Engineer: An exposed alanine sits on a target helix, ringed by valines from the antibody's heavy chain. The target is a DUF7736 domain-containing protein from the Parcubacteria group.

The target sequence is: MEKLFHIGDVLSVTTGYIVSSRQLDGISDIVKFMTGDNSLCRHQVPRASEECKPYLLEQYPQLRGVDASGVTSENWQKWIDEQVARFGEKLSVRPIPEERHKFRNPLDELQKLMGADKVIPISVY

The starting Fv, numbered sequentially along each chain, is: VH: QVQLQQSGPELVRPGVSVKISCKGSGYTFTDYVLHWVKQSHAESLEWIGVIVPRSGYTNYNQKFKDKATMTVDISSSTAYLELARLTSEDSAIYYCARGDKGQNYFAYWGQGTLVTVSS VL: DIVMTQTPKFLLVSAGDKVTITCKASQSIGYNLTWYQQKPGQSPKLLIYYATNRHTGVPDRFTGSGYGTDFTFTISTVQAEDLAVYFCQQHFSQPYTFGGGTKVEIK

Backbone model:
Amino acid sequence: MEKLFHIGDVLSVTTGYIVSSRQLDGISDIVKFMTGDNSLCRHQVPRASEECKPYLLEQYPQLRGVDASGVTSENWQKWIDEQVARFGEKLSVRPIPEERHKFRNPLDELQKLMGADKVIPISVY
Amino acid sequence: QVQLQQSGPELVRPGVSVKISCKGSGYTFTDYVLHWVKQSHAESLEWIGVIVPRSGYTNYNQKFKDKATMTVDISSSTAYLELARLTSEDSAIYYCARGDKGQNYFAYWGQGTLVTVSS
Amino acid sequence: DIVMTQTPKFLLVSAGDKVTITCKASQSIGYNLTWYQQKPGQSPKLLIYYATNRHTGVPDRFTGSGYGTDFTFTISTVQAEDLAVYFCQQHFSQPYTFGGGTKVEIK
């Protein structure tokens, strides 16, 4: 089973920076598809993204060298056009093995994060 | 009904330049990249490069960077390939090509433009 | 540049025969391999994308398999209309490179 995702959704997972035109919605859609977990909430997306990253890089090893750390709102469109030229606008993505995803109750996970008073260590803009 | 319509055959002398065209129709031209491919004979296909119509960004196969220039005219939904300082080795069929749904394999091909360089 | 080594270069077969064509990549390309058919006087036509997926309208007798460096294209029961040159192409890394082609003729 495969599904098409925009290169920006894929690169958001593989680089750890939000470079999708739909921002977190794009990332949420790809990780829900790849994990099979439609119950994922926004606070769970970073964990699911980390689960999916090695599988996207196995499917598309050419993406390992892509660096998004210098992407800003001002240069994003030129940067994404360059990635589209290099890799195509959309990639066919396969799900991860079900045992690789941790299904966790969204409310329990939110309470754990809020009770811990921790900063989620993801650099996204 | 995506169509890539190329300009007609060219018979030219060595040392001259030629500019061939590829008109895209049946889709939004600026939403898709275009590729150019050279076919020197029945069993020789070579990728020339890719152009992004929205920005004009190009990436060339190094083999062709001093030979080929890719441009676009968004207002006419037309891509161009200019071949400089032609020699007999440039005699070939040249194709434009586009992916399906933005993917990077070539689902749509122009009909090809034969370029013949004769002394 | 990624070198695509396509074999054989030529096949002369009878209708109903099985045709097998291979492509080997000089480095891993994952699933980023495409098969095209080019009939005489025509543009290339997409048959198989991402190594294994038939494009819309492609008959079931055409199949593709492989991952990484070794890829196979098969026509299970070749027909007269399958007379063509077949090409593989990697779309993993630019420049996108083609195999040297396989000319299939039906006797």

How is the site arranged?

Analyst: That alanine is target Ala85, on a helix with Asp81, Glu82 and Arg86. The heavy chain meets this helix and the stretch through Lys90, while the light chain also reaches target Tyr60, Gln62 and Arg94. All structures and binding effects here are computed, with none tested by experiment.

Engineer: What happens with heavy Asp31→Asn + heavy Ser55→Asp + light Asn32→Val?

Analyst: The original residues only graze the target: Asp31 at Glu89, Ser55 at Asp81, and Asn32 at Gln59, Tyr60 and Gln62. The combination is predicted to be severely damaging, with no reliable pose. An aspartate beside target Asp81 may be repelled, but the replacements cannot be judged separately.

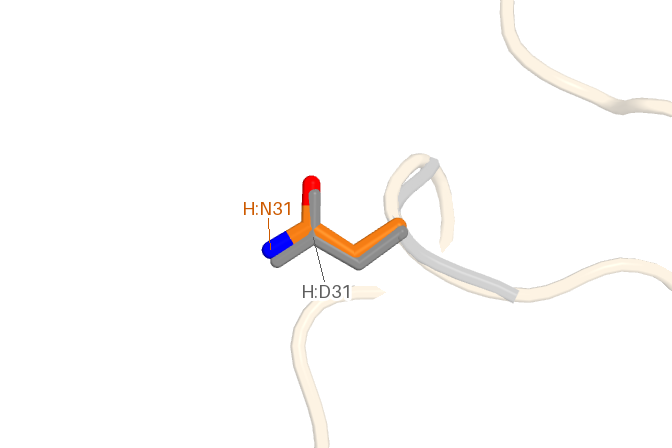
Heavy Asp31→Asn on the earlier pose, with the old side chain gray and the new one orange; target residues, blue in close-ups, are too distant to appear. Here and below, any dashes link polar atoms that lie close in one sampled model; the discussion ignores those that don't recur across predictions.

Engineer: And heavy Gln103→Tyr + light Tyr31→Trp?

Analyst: Gln103, in CDR-H3, rests against target Leu4. Tyr31, in CDR-L1, lies against target Arg94 and hydrogen-bonds to it. This variant is predicted to bind far worse and finds no dependable placement. Both side chains grow, so crowding is plausible at either position.

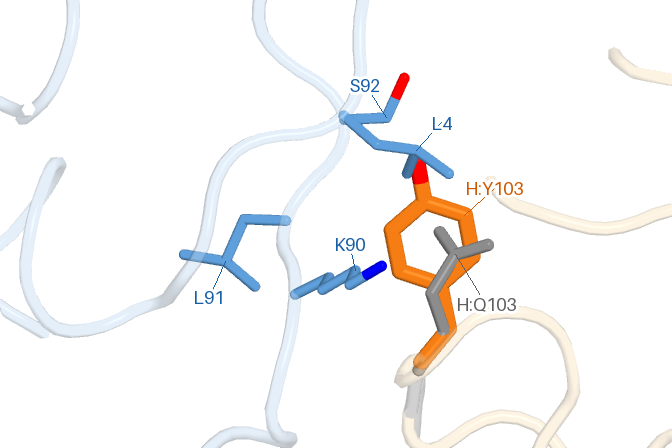
Heavy Gln103→Tyr on the earlier pose, with target Leu4, Lys90, Leu91 and Ser92.

Engineer: What about heavy Ser55→Thr?

Analyst: This CDR-H2 serine brushes target Asp81. The replacement is predicted to be damaging, and the pose becomes uncertain. Threonine keeps the hydroxyl, so its added methyl may fit poorly or disturb the loop.

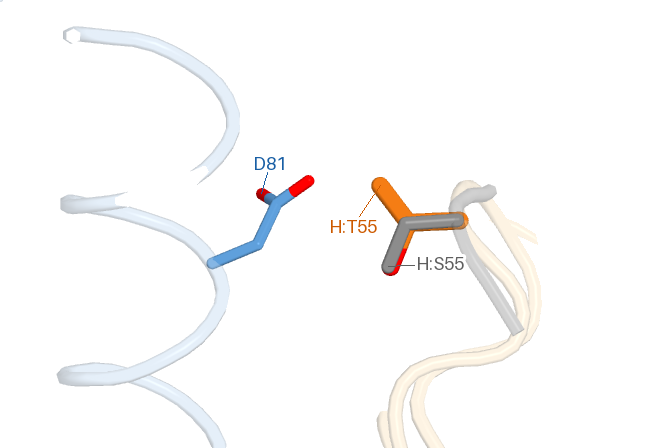
Heavy Ser55→Thr beside target Asp81.

Engineer: Next door, how does heavy Arg54→Trp fare?

Analyst: Arg54 forms a salt bridge with target Asp81. Tryptophan is predicted to be tolerated, with about the same binding. In a different pose, it lies against target Lys78 and Asp81 and hydrogen-bonds to Glu82, which may offset the lost charge pair. The starting design remains the running best.

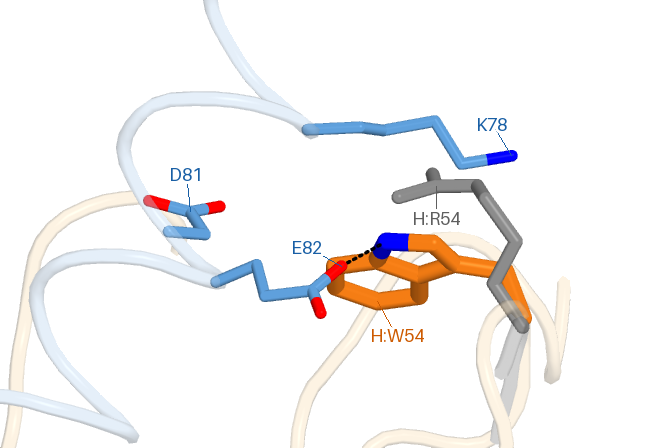
Heavy Arg54→Trp with target Lys78, Asp81 and Glu82, the old binder laid onto the new pose.

Engineer: What comes of light Asn32→Val + light Asn53→Asp?

Analyst: Asn32 sits loosely by target Gln59, Tyr60 and Gln62, and Asn53 in CDR-L2 just reaches target Glu2. Binding is predicted to be worse, without a trustworthy pose. Valine removes a polar group and aspartate brings negative charge toward a glutamate, so either could be responsible.

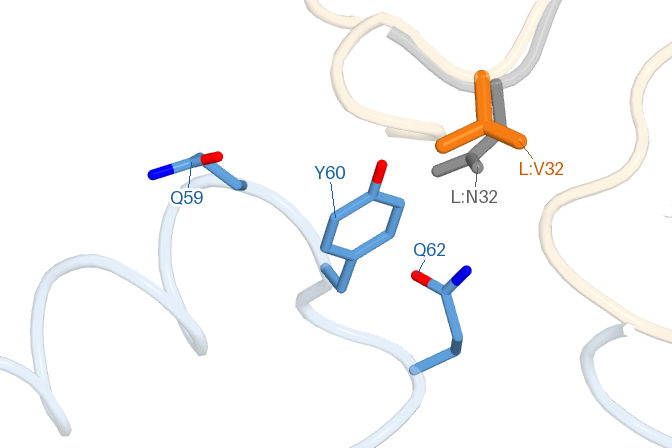
Light Asn32→Val on the earlier pose, with target Gln59, Tyr60 and Gln62.

Engineer: And heavy Val50→Ala?

Analyst: Val50, in CDR-H2, presses on target Ala85. This step is predicted to be strongly advantageous and gives a new running best. Alanine itself hardly reaches Ala85, but the pose shifts. Heavy Ser55 now hydrogen-bonds to target Asp81 and heavy Arg54 meets Gln77, while heavy Tyr57 leaves Ala85 and heavy Lys101 leaves Leu4. The gain probably comes from this reseating.

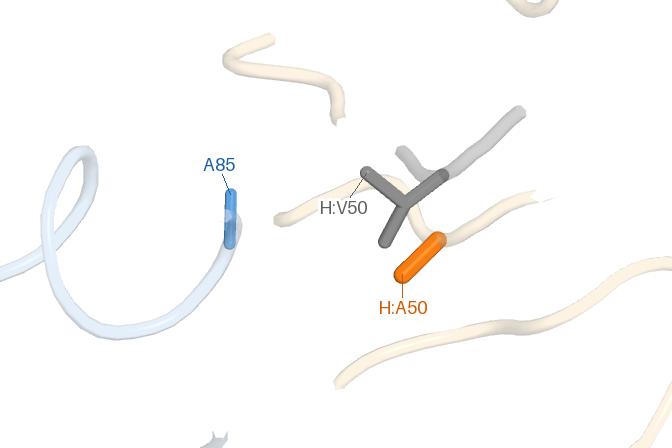
Heavy Val50→Ala beside target Ala85.

Engineer: With Ala50 in place, what about heavy Tyr57→Phe + light Tyr96→Arg?

Analyst: Tyr57 now lies across target Lys78, Asp81 and Glu82, and Tyr96 in CDR-L3 skims target Phe87 and Gly88. The pair is predicted to bind much worse, and no convincing pose emerges. Arginine may be hard to accommodate where the two antibody chains meet, though the lost Tyr57 hydroxyl could also matter.

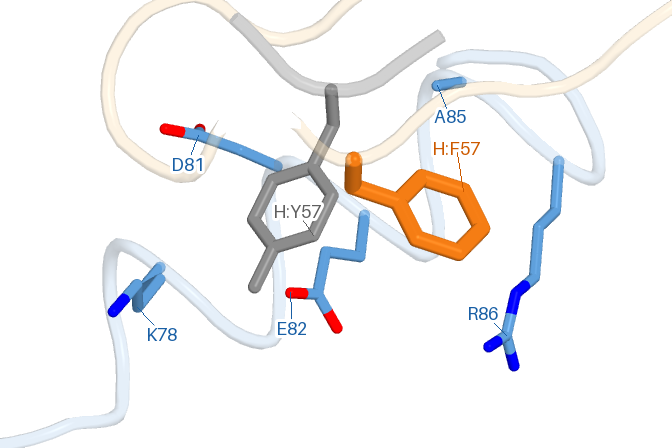
Heavy Tyr57→Phe with target Lys78, Asp81, Glu82, Ala85 and Arg86.

Engineer: How about heavy Tyr57→Ala + light Phe92→Gln + light Ser93→Asn?

Analyst: Tyr57 covers that same charged patch. In CDR-L3, Phe92 leans on target Tyr60 and Ser93 makes slight contact with target Gln62. The variant is predicted to bind better, and all three replacements enter the running best.

Ala57 still touches Asp81 and Glu82. Gln92 stays against Tyr60, hydrogen-bonds to the backbone of Gln59, and uses its own backbone to bond with Gln62. Asn93 also hydrogen-bonds to Gln62. Elsewhere, light Asn32 gains a hydrogen bond to Tyr60 and heavy Asn59 settles on Ala85. Amides seem to suit this polar patch, although no single replacement can take the credit.

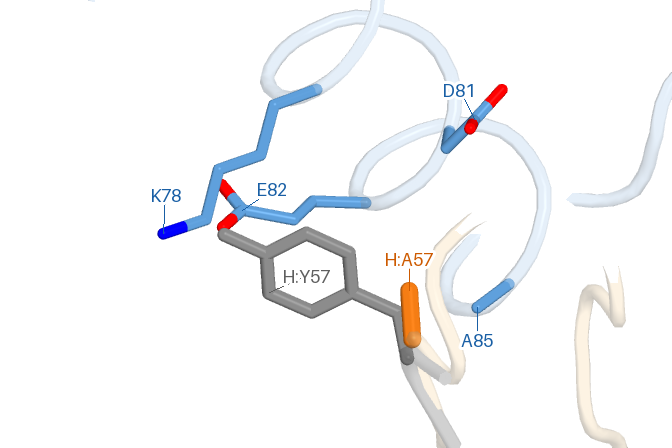
Heavy Tyr57→Ala with target Lys78, Asp81, Glu82 and Ala85.

Engineer: What does heavy Gln103→Asn do?

Analyst: In this pose Gln103 only skims target Leu4 and Lys90. Predicted binding is essentially unchanged, so the running best keeps glutamine. Asparagine still brushes Leu4, heavy Lys101 gains a backbone hydrogen bond to Lys90, and light Tyr50 meets target Ser92. Such a peripheral amide can apparently be shortened at little cost.

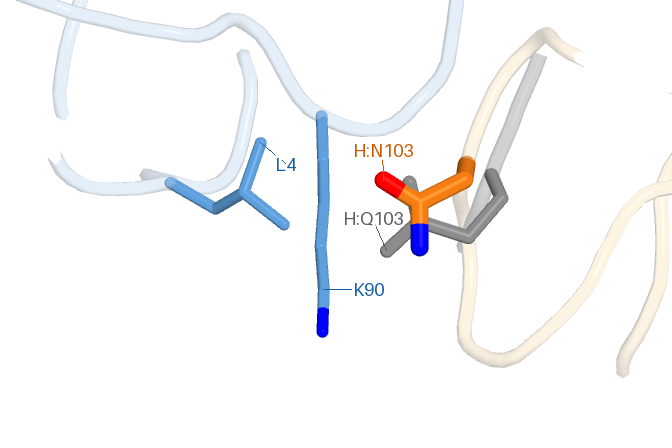
Heavy Gln103→Asn near target Leu4 and Lys90.

Engineer: And heavy Gly102→Asp + heavy Gln103→Asn?

Analyst: Gly102 hydrogen-bonds backbone to backbone with target Lys90, next to the loosely engaged Gln103. The prediction is heavily damaging, with no reliable pose. Since Asn103 alone is tolerated, Asp102 is the likely cause. A side chain here may obstruct the close backbone approach, and this one adds negative charge near target Glu89.

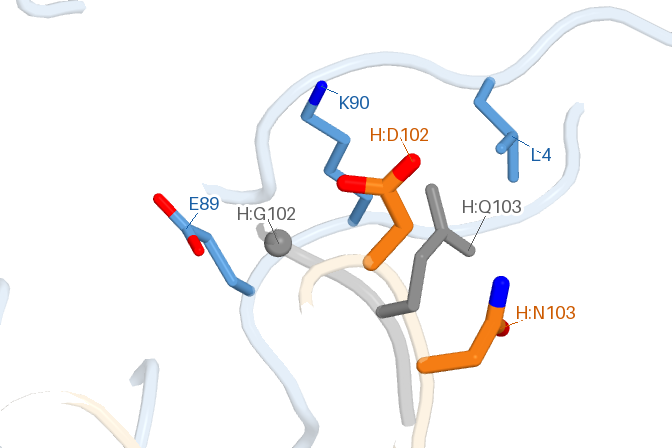
Heavy Gly102→Asp + heavy Gln103→Asn with target Leu4, Glu89 and Lys90.

Engineer: What about heavy Val52→Phe + light Tyr31→Glu + light Tyr96→Arg?

Analyst: Val52 nestles against target Asp81, Val84 and Ala85. Tyr31 now rests on target Glu2, and Tyr96 grazes Phe87 and Gly88. Far worse binding is predicted, and the placement is unresolved. Phenylalanine may crowd the helix, glutamate may repel Glu2, and Arg96 recurs from an earlier poor variant. Their shares cannot be separated.

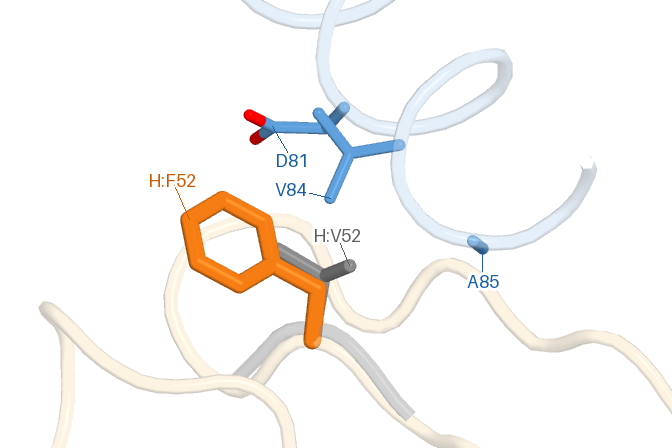
Heavy Val52→Phe on the earlier pose, with target Asp81, Val84 and Ala85.

Engineer: How does light Tyr31→Asn + light Gln94→Asn turn out?

Analyst: Tyr31 contacts target Glu2, while Gln94 hydrogen-bonds to the backbone of target Ala85 and lies along Arg86. The pair is predicted to be tolerated, without gain, and is not kept. Asn31 holds the Glu2 contact and adds a hydrogen bond to target Ser92. The shorter Asn94 loses its bond and scarcely reaches Arg86, but heavy Asn59 bonds to the backbones of Ala85 and Arg86. These gains and losses may cancel.

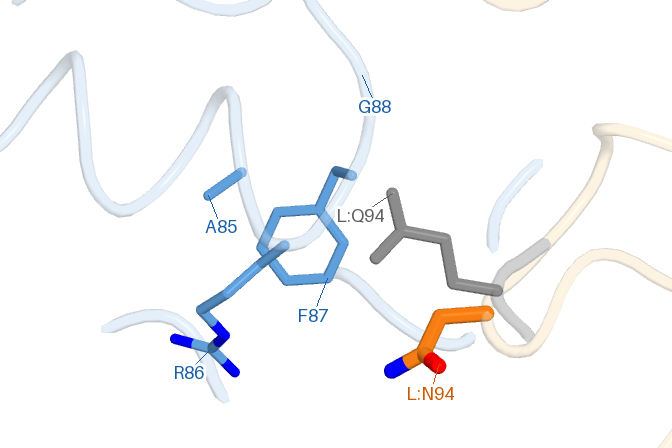
Light Gln94→Asn with target Ala85, Arg86, Phe87 and Gly88.

Engineer: And heavy Ala50→Val + light Tyr31→Asn?

Analyst: Ala50 sits at the edge of contact with target Ala85, and Tyr31 is against Glu2. This step is predicted to be advantageous and becomes the running best. Val50 fits against Ala85 again, and Asn31 touches Glu2 and bonds to Ser92, this time with light Gln94 intact. Neither replacement is isolated here. Because removing Val50 helps in the starting design, the preferred size probably depends on the pose and neighboring residues.

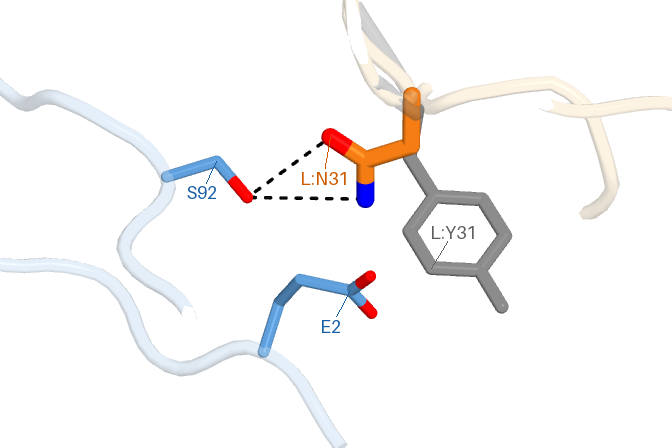
Light Tyr31→Asn with target Glu2 and Ser92.

Engineer: What happens with heavy Gly102→Tyr?

Analyst: Gly102 still pairs with the backbone of target Lys90. Tyrosine is predicted to bind worse, so glycine stays. The ring lies on target Glu89 and light Tyr67 meets target Arg94, but the backbone bond is gone. As with aspartate, a side chain seems to hinder the close approach.

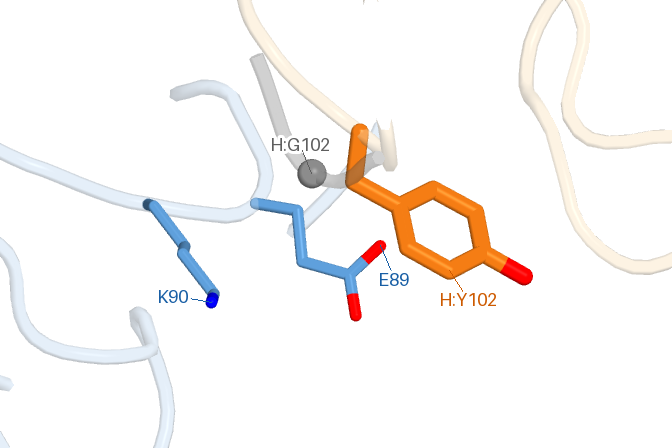
Heavy Gly102→Tyr with target Glu89 and Lys90.

Engineer: Which design is best overall?

Analyst: It carries heavy Tyr57→Ala + light Tyr31→Asn + light Phe92→Gln + light Ser93→Asn, with heavy Val50 restored. It is predicted to bind far better than the start, through a confidently modeled interface.

Its sequence is: VH: QVQLQQSGPELVRPGVSVKISCKGSGYTFTDYVLHWVKQSHAESLEWIGVIVPRSGATNYNQKFKDKATMTVDISSSTAYLELARLTSEDSAIYYCARGDKGQNYFAYWGQGTLVTVSS VL: DIVMTQTPKFLLVSAGDKVTITCKASQSIGNNLTWYQQKPGQSPKLLIYYATNRHTGVPDRFTGSGYGTDFTFTISTVQAEDLAVYFCQQHQNQPYTFGGGTKVEIK

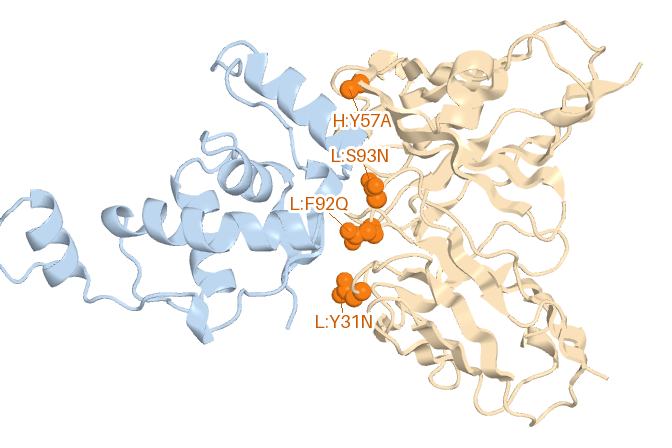
The final complex, with the target pale blue, the binder pale orange and side chains that differ from the start as orange spheres.

Engineer: So what does this target want from a binder?

Analyst: The predictions favor compact nonpolar side chains at heavy 50 and 52 around target Ala85, with alanine sufficient at heavy 57. Target Asp81 is served by heavy Ser55 and Arg54, though tryptophan is tolerated at 54. Heavy 102 favors glycine, pairing with the Lys90 backbone, while heavy Asn104 bonds to the backbone of Glu89 and Lys90.

On the light chain, the favored design uses amides: Asn31 for target Ser92, Asn32 for Tyr60, Gln92 and Asn93 for Gln59 and Gln62, and Gln94 for the Ala85 backbone.

The predictions argue against enlarging heavy Gly102 or Ser55. With less certainty, since these appear only in combinations, they also discourage acids facing target Glu2 or Asp81, bulky rings at heavy 52 or 103, valine at light 32 and arginine at light 96.